# Fitting an antibody Fv to a DUF2190 family protein

The surface covered by the binder is a patch of short strands and their connecting loops on a DUF2190 family protein from Allisonella. It offers aromatic rings, aliphatic side chains, scattered charges and a strand with backbone available for pairing.

Target sequence, possibly one domain of the protein: MAEFRQAGGKIDITATKAIAYHEVVVIGNIIAVASHSASIGEKTSAYTEGVYEIKKGNEEITQGAKVYLTTDGAITATAEGNTYAGIAWRNATANDVVADVKINA

Starting antibody Fv: VH: QVQLQQSGAELVRAGSSVKMSCKASGYFFTIREINWVKQRPGQGLEWIGYIVLMDGDTSYNEKFKGKTTLTVDRSSSTAYMQLRSLTSEDAAVYFCARLYMLLGSVSLLGFDSWGQGTTLTVSS VL: DIQMTQTTSSLSASLGDRVTISCRASQDGDPYLNWYQQKPDGTVKLLIYYSSNLASGVPSRFSGSGSGTDYSLTISNLEHEDIATYFCQQFYGSTATFGGGTKLEIK

In silico complex, binder last:
């Protein structure tokens, strides 16, 4: 039998390295956006839902595509070697330097 | 483009409360949080706190926690700030502002859209 | 909490001048140091974010520099529209802190 614990829009984390205000953090297979900064060993929470504007290279991205976060913190449609970020919320042309992403969708 | 329209000037008696508004217009999904800032006459800017429009989460400057309540009406894209137990120290112009966020390996953050300000006068 | 100090509260300069406004943080904050312009009519606009990046629509005669605890805003080729008060601002934790402001007047 499952018991409801919380809505899941935020996840509690303990910093294993310094985390800056609104830094994108990777938690296993999900990404999250820190709610406030934390030093090593301190707790913070991180947002696991929502549509965010994230840096993108010169790649064209179609609305609804699965997108991934590179180690440099940029959005790509390439899954290999990258972390699942979510779903592209709007078309982004090759010349756009940002993508709108519904994270973890 | 984002525009923030604030409610009009208020003249309120000491000891009472006031509630002012900040209505967001433009592309709704581009406004995640509304920040509030106080400016007393001839003084600098003082950050009060923010509210997240989509879920109502708040963060306050400790100085304002007993004084201020931030709320939101999501259906009208309107944020509200209530000030209670008014004194002459609360007489100021109050601004709302959007936090612009661009995420990446280093996130870019700034208050890029400001309301016109609401002037509060407190009478004895 | 972090404190932001602008030691010069007011400044007078001539049209065409180059002026520099300083801002010092009491400690390193998060990496986000911003500059704002408040016109005499009270309107506020973002000029610089992340120490040196121009905000949209800001003339290139504005520039920002600095790191750690010491930052500056430079206005080259001063114009009449630059009459304003200039504030630095930094984030720390989940809070924002403004400097006291530097009022710029043109002779």
């Amino acid at each position: 039998m499952a018991e409801f614990r919380q809505a899941g829009g935020k996840i509690d984390i303990t910093a294993t390295k310094a985390i800056a205000y609104h830094e994108v953090v990777v938690i296993g297979n999900i990404i999250a956006v820190a709610s406030h900064s934390a030093s090593i060993g301190e707790k913070t929470s991180a947002y696991t839902e929502g549509v965010y504007e994230i840096k993108k290279g010169n790649e064209e991205i179609t609305q609804g595509a699965k997108v991934y976060l590179t180690t440099d913190g940029a959005i790509t449609a390439t899954a290999e070697g990258n972390t699942y970020a979510g779903i592209a919320w709007r078309n982004a042309t090759a010349n756009d330097v940002v993508a709108d992403v519904k994270i973890n969708a | 483009q984002v525009q923030l329209q604030q409610s009009g000037a208020e003249l309120v008696r000491a000891g009472s409360s006031v509630k002012m508004s900040c209505k967001a217009s433009g592309y709704f999904f581009t406004i995640r949080e509304i920040n509030w800032v106080k400016q007393r006459p001839g003084q600098g800017l003082e950050w009060i706190g923010y509210i997240v429009l989509m879920d109502g989460d708040t963060s306050y400057n400790e100085k304002f926690k007993g004084k201020t309540t931030l709320t939101v009406d999501r259906s009208s894209s309107t944020a509200y700030m209530q000030l209670r137990s008014l004194t002459s120290e609360d007489a100021a112009v109050y601004f709302c502002a959007r936090l612009y966020m661009l995420l990446g390996s280093v996130s870019l953050l700034g208050f890029d859209s400001w309301g016109q300000g609401t002037t509060l006068t407190v009478s004895s | 909490d972090i404190q932001m100090t602008q030691t010069t509260s007011s400044l007078s300069a001539s049209l065409g001048d180059r002026v520099t406004i300083s801002c010092r943080a009491s400690q390193d904050g998060d990496p986000y140091l911003n500059w704002y312009q408040q016109k005499p009519d009270g309107t506020v606009k973002l000029l610089i974010y992340y120490s040196s990046n121009l905000a949209s629509g800001v003339p290139s005669r504005f520039s920002g520099s600095g790191s750690g605890t010491d930052y500056s805003l430079t206005i080259s080729n001063l114009e009449h529209e630059d009459i304003a008060t200039y504030f630095c601002q930094q984030f720390y934790g989940s809070t924002a802190t403004f400097g006291g402001g530097t009022k710029l007047e043109i002779k």

Binder residues are marked VH or VL and numbered sequentially along each chain; unmarked residues belong to the target. Every structure and outcome here is a computed prediction, with no laboratory measurement behind it.

At the start, VH CDR-H3 lies against Glu53, Ile54 and Lys55, while the VL loops gather around Tyr21, His36 and Ser37. Each trial is compared with the reference, the best design so far.

## 1. VH Asp57Tyr

According to the model, VH Asp57Tyr likely diminishes binding greatly. The CDR-H2 aspartate forms a salt bridge with Lys10, which a neutral, bulky tyrosine cannot replace. The variant has no reliable pose, so lost charge pairing is only an inferred cause.

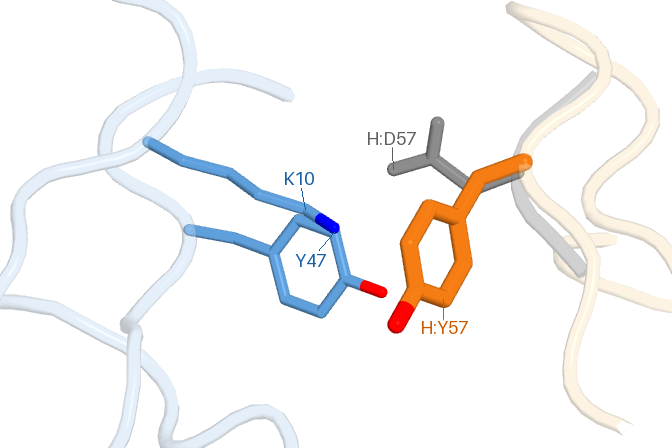
VH Asp57Tyr laid onto the earlier pose near Lys10 and Tyr47, with the old side chain gray, the new one orange and target residues blue. Throughout, dashed lines are the polar contacts of just the one model drawn; some don't hold up in repeat predictions, and the text doesn't count them.

## 2. VL Asp30Val

The substitution VL Asp30Val brings a predicted decline in binding. In CDR-L1, the aspartate rests against Tyr21 and hydrogen-bonds to its backbone. Valine has no polar side-chain atoms for such a bond, which may matter, although the model cannot place this variant with confidence.

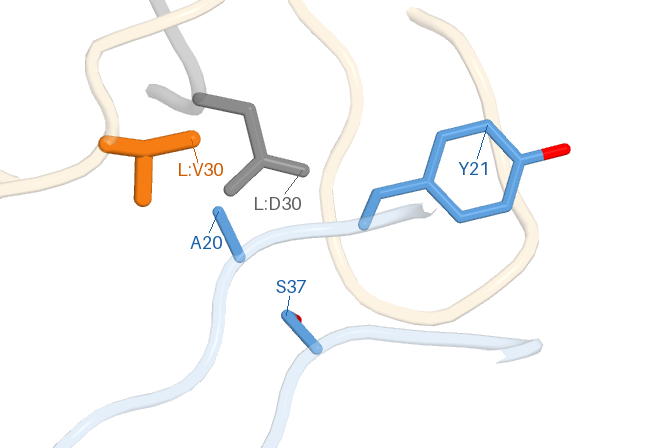
VL Asp30Val beside Ala20, Tyr21 and Ser37.

## 3. VH Ser105Arg

The VH Ser105Arg variant is predicted to perform far better than the reference. The CDR-H3 serine hydrogen-bonds to the backbone of Asp72, whereas arginine lies against that residue. A long, positive side chain plausibly suits this acidic loop. The gain comes even though VL Asp30 loses its bond to Tyr21, and the variant becomes the reference.

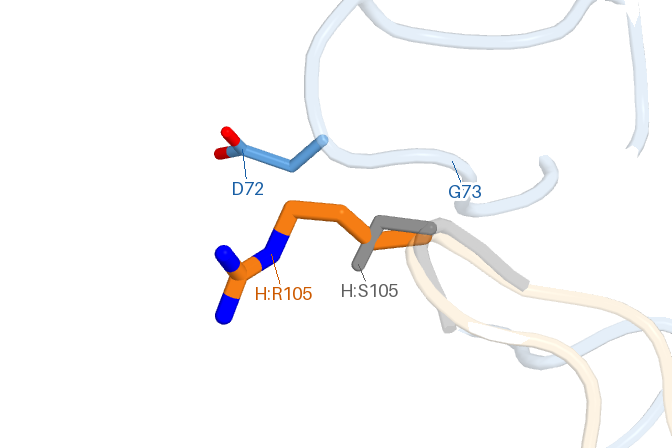
VH Ser105Arg beside Asp72 and Gly73.

## 4. VH Met101Val/VL Gly93Gln

With VH Met101Val/VL Gly93Gln, predicted affinity is roughly maintained. In CDR-H3, methionine touches His22 and Tyr52, but the shorter valine reaches only His22. In CDR-L3, the glycine now merely grazes the target, while the glutamine's backbone hydrogen-bonds to Ser37. VH Leu99 also gains contact with Tyr21. Gains and losses may cancel, and neither substitution is kept.

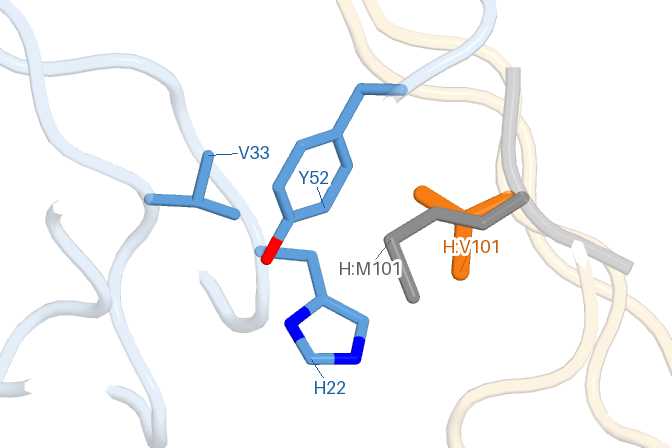
VH Met101Val beside His22, Val33 and Tyr52.

## 5. VH Leu109Tyr

For VH Leu109Tyr, the computed verdict is strongly destabilizing for binding. This CDR-H3 leucine nestles against Tyr21 and His22. No dependable pose emerges for tyrosine, whose longer, rigid side chain may not fit beside those rings.

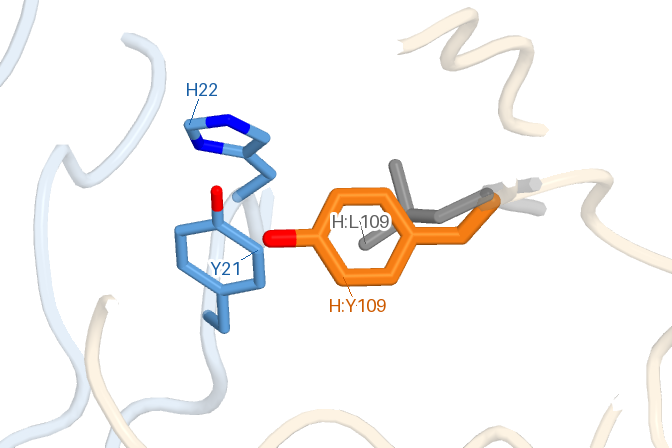
VH Leu109Tyr laid onto the earlier pose beside Tyr21 and His22.

## 6. VH Leu109Trp

VH Leu109Trp seems to diminish predicted affinity sharply. Tryptophan is larger still, and again the leucine's fit against Tyr21 and His22 gives way to an uncertain pose. Together, the two aromatic variants suggest that space here is limited, so VH Leu109 stays.

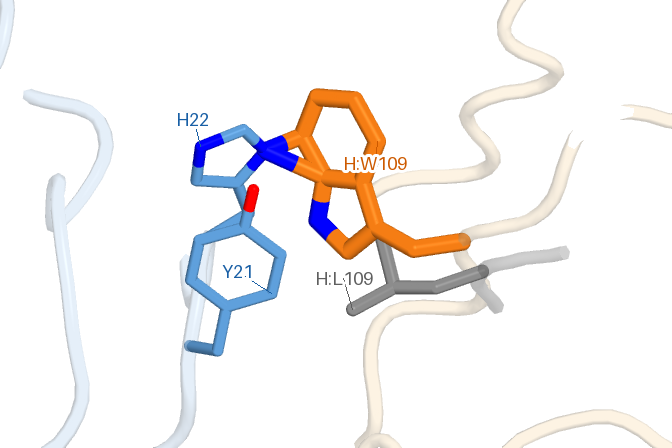
VH Leu109Trp beside Tyr21 and His22.

## 7. VH Leu99Arg/Leu102Ile

By the model's account, VH Leu99Arg/Leu102Ile likely weakens binding severely. Within CDR-H3, VH Leu99 only brushes Tyr21 and His22, while VH Leu102 sits against Glu53, Ile54, Lys55 and Val98. Arginine may put a charge in a sheltered spot, and isoleucine's branch near the backbone may spoil a close fit. The pose is unresolved, and neither substitution can be blamed separately.

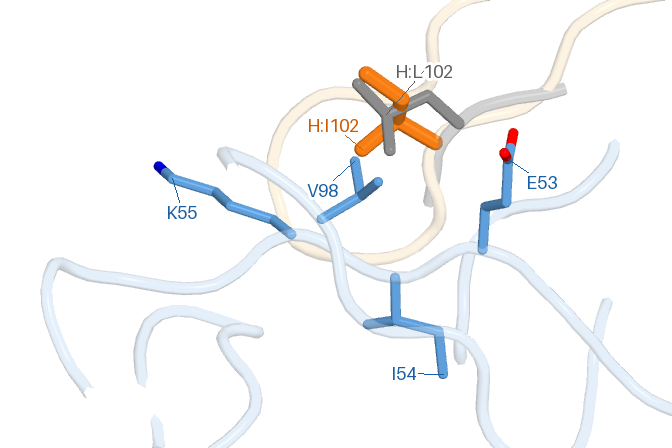
VH Leu102Ile beside Glu53, Ile54, Lys55 and Val98.

## 8. VH Tyr100Lys/VL Gly93His

Introducing VH Tyr100Lys/VL Gly93His leads to a decline in modelled binding. The CDR-H3 tyrosine lies against Glu53 and hydrogen-bonds to it; lysine forms a salt bridge instead. The histidine bonds to Ser37 through its backbone, and hydrogen bonds return from VH Val106 to Lys55 and from VL Asp30 to Tyr21.

However, VH Leu103 loses Val33, VH Arg105 loses Asp72, and VH Ser107 loses its bond to the His22 backbone. This loosening of CDR-H3 may outweigh the new bonds, so the pair is dropped.

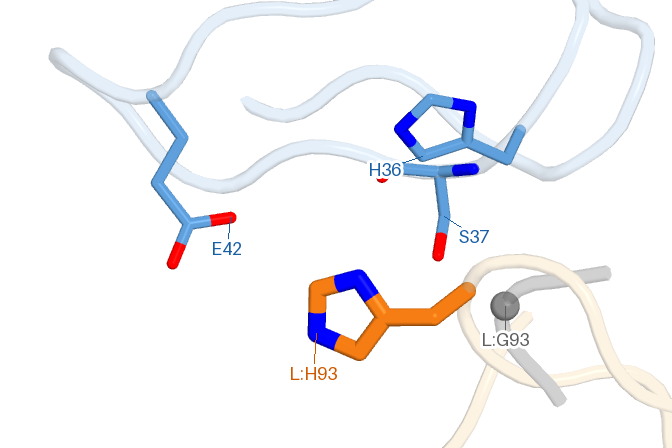
VL Gly93His beside His36, Ser37 and Glu42.

## 9. VL Ser94Tyr

The VL Ser94Tyr variant performs far worse than the reference in the prediction. The small CDR-L3 serine tucks against Tyr21 and His36. Another ring may crowd this corner, though the variant gives no trustworthy pose to confirm it.

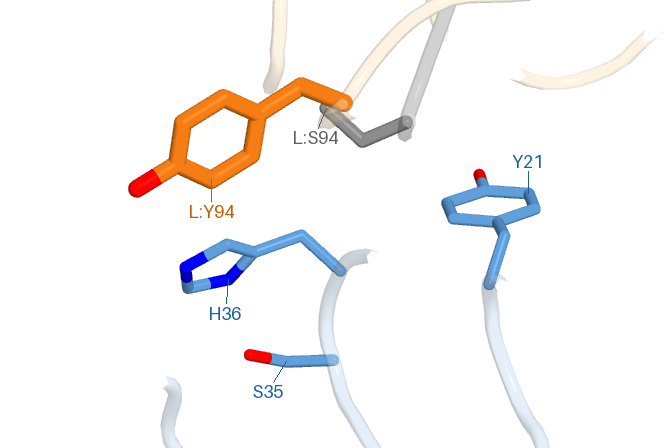
VL Ser94Tyr beside Tyr21, Ser35 and His36.

## 10. VL Gly93Leu

With VL Gly93Leu, expected affinity worsens. Glycine only skims Tyr21, His36 and Ser37, whereas leucine gains a backbone hydrogen bond to Ser37, so the contacts do not explain the decline. Glutamine and histidine also bond there through the backbone, and none of these variants surpasses the glycine design.

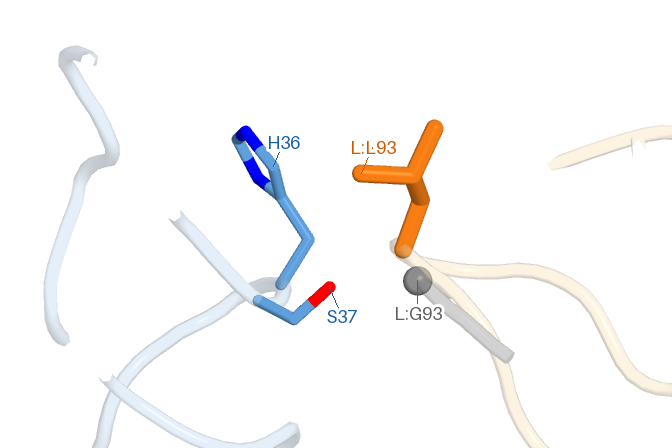
VL Gly93Leu beside His36 and Ser37.

## 11. VH Phe29Leu/VL Ser94Glu

VH Phe29Leu/VL Ser94Glu is computed to be stabilizing for binding. In CDR-H1, phenylalanine by now makes only glancing contact with Val51 and Asp100, while leucine settles against Val51 and Trp89. Glutamate keeps the serine's contacts with Tyr21 and His36 and adds hydrogen bonds to His36 and Ser37. Its flexible, polar side chain may fit where tyrosine's ring does not.

Nearby, VH Tyr50 meets Tyr21, and both it and VH Asp57 bond to His36, although VL Tyr32 loses its bond to the Tyr21 backbone. The credit cannot be divided between the substitutions, and both enter the reference.

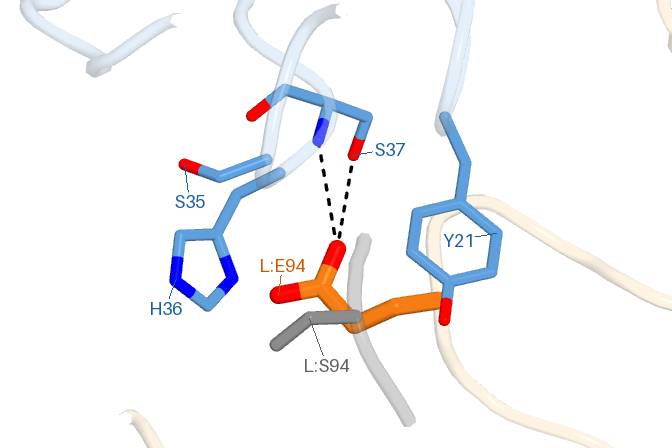
VL Ser94Glu beside Tyr21, Ser35, His36 and Ser37.

## 12. VH Tyr100Arg

VH Tyr100Arg appears to reduce predicted affinity greatly. Like lysine, arginine trades the tyrosine's close contact and hydrogen bond with Glu53 for a salt bridge. VH Val52 and VH Asp55 gain contact with Tyr47, and VH Leu108 with Tyr21, but VH Leu109 leaves Tyr21 and His22, and VH Ser107 again loses its bond. Both positive replacements accompany a rearranged CDR-H3, suggesting that the tyrosine helps seat the loop. It is retained.

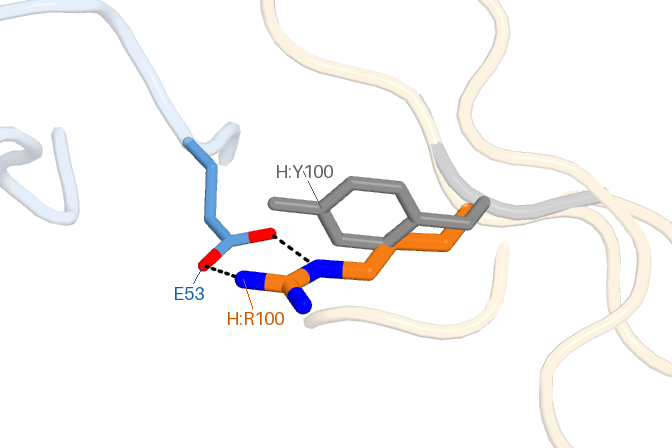
VH Tyr100Arg beside Glu53.

## 13. VH Arg32Ala

The model indicates that VH Arg32Ala likely enhances binding. The CDR-H1 arginine leans on Tyr52, while alanine has no lasting target contact. Meanwhile, VH Ile31 gains contact with Tyr47, and VH Asp57 with His36. Removing a large, charged side chain may let its neighbours settle closer. This variant becomes the reference.

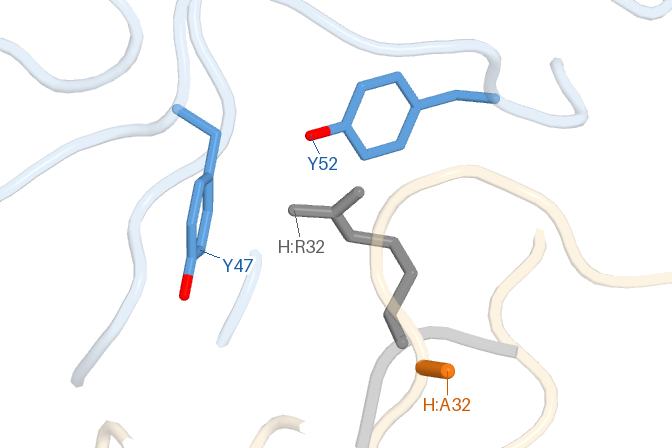
VH Arg32Ala near Tyr47 and Tyr52.

## 14. VH Ile31Phe

Making the substitution VH Ile31Phe produces essentially no change in predicted binding. Both side chains lie against Tyr47 and Tyr52, and phenylalanine also reaches His22. This CDR-H1 position apparently accepts either hydrophobic shape without rewarding the extra contact, so isoleucine stays.

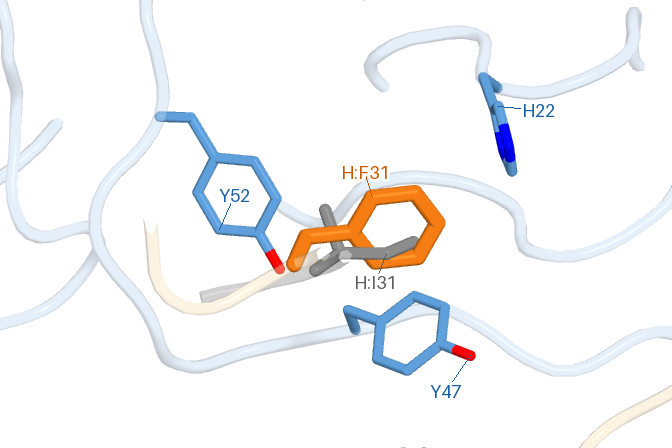
VH Ile31Phe beside His22, Tyr47 and Tyr52.

## 15. VH Gly104Gln

The VH Gly104Gln variant is predicted to perform much worse than the reference. The CDR-H3 glycine makes only light contact with Val24, Lys55 and Gly73, and glutamine yields no settled pose. The loop may need glycine's small size or backbone flexibility next to VH Leu103, which pairs with the target strand.

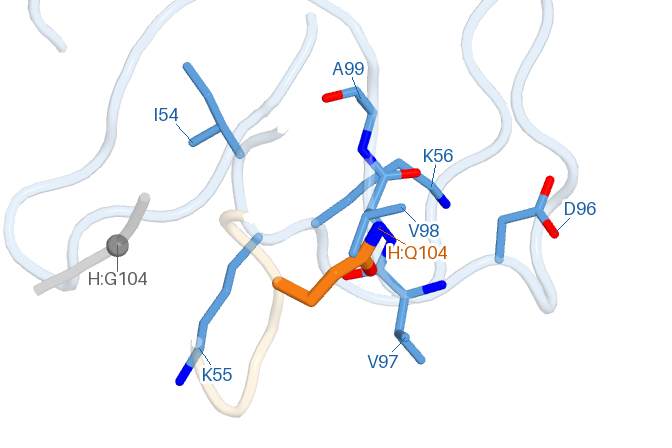
VH Gly104Gln laid onto the earlier pose near Ile54, Lys55, Lys56 and Val98.

## What the target wants from a binder

The best design comes from trial 13 and carries VH Phe29Leu/Arg32Ala/Ser105Arg and VL Ser94Glu. Its interface is modelled with confidence, and its predicted binding is far better than at the start.

Final sequence: VH: QVQLQQSGAELVRAGSSVKMSCKASGYFLTIAEINWVKQRPGQGLEWIGYIVLMDGDTSYNEKFKGKTTLTVDRSSSTAYMQLRSLTSEDAAVYFCARLYMLLGRVSLLGFDSWGQGTTLTVSS VL: DIQMTQTTSSLSASLGDRVTISCRASQDGDPYLNWYQQKPDGTVKLLIYYSSNLASGVPSRFSGSGSGTDYSLTISNLEHEDIATYFCQQFYGETATFGGGTKLEIK

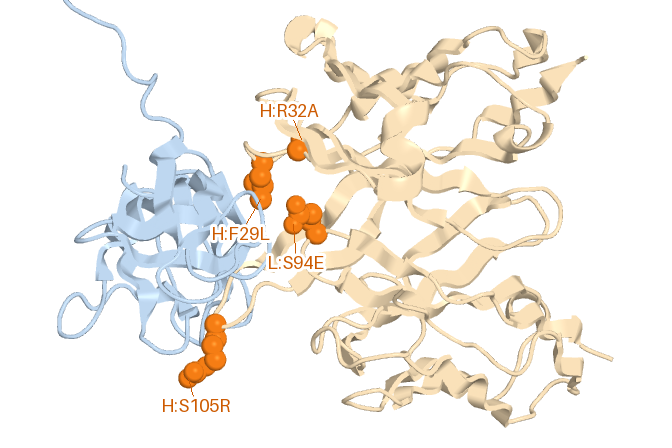
The final complex, with the target pale blue, the binder pale orange and side chains that differ from the start as orange spheres.

The predictions favor a closely fitted CDR-H3. VH Leu102 and VH Leu103 supply aliphatic contact around Ile54, and the latter pairs its backbone with Glu53 and Lys55. Around them, the preferences are tyrosine at VH 100 against Glu53, glycine at VH 104, leucine at VH 109 against Tyr21 and His22, and arginine at VH 105, which forms a salt bridge with Asp72 in the final model.

Outside that loop, they favor acidic side chains at VH 57, facing Lys10 and His36, and at VL 94, facing His36 and Ser37, the latter tested only alongside VH Leu29. CDR-H1 suits hydrophobic residues at VH 29 and VH 31 and a small one at VH 32. VL Asp30 and VL Gly93 are best left in place.

The predictions disfavor aromatic bulk at VH 57, VH 109 and VL 94, glutamine at VH 104, and a positive charge at VH 100, where the salt bridge comes with lost contacts elsewhere in CDR-H3.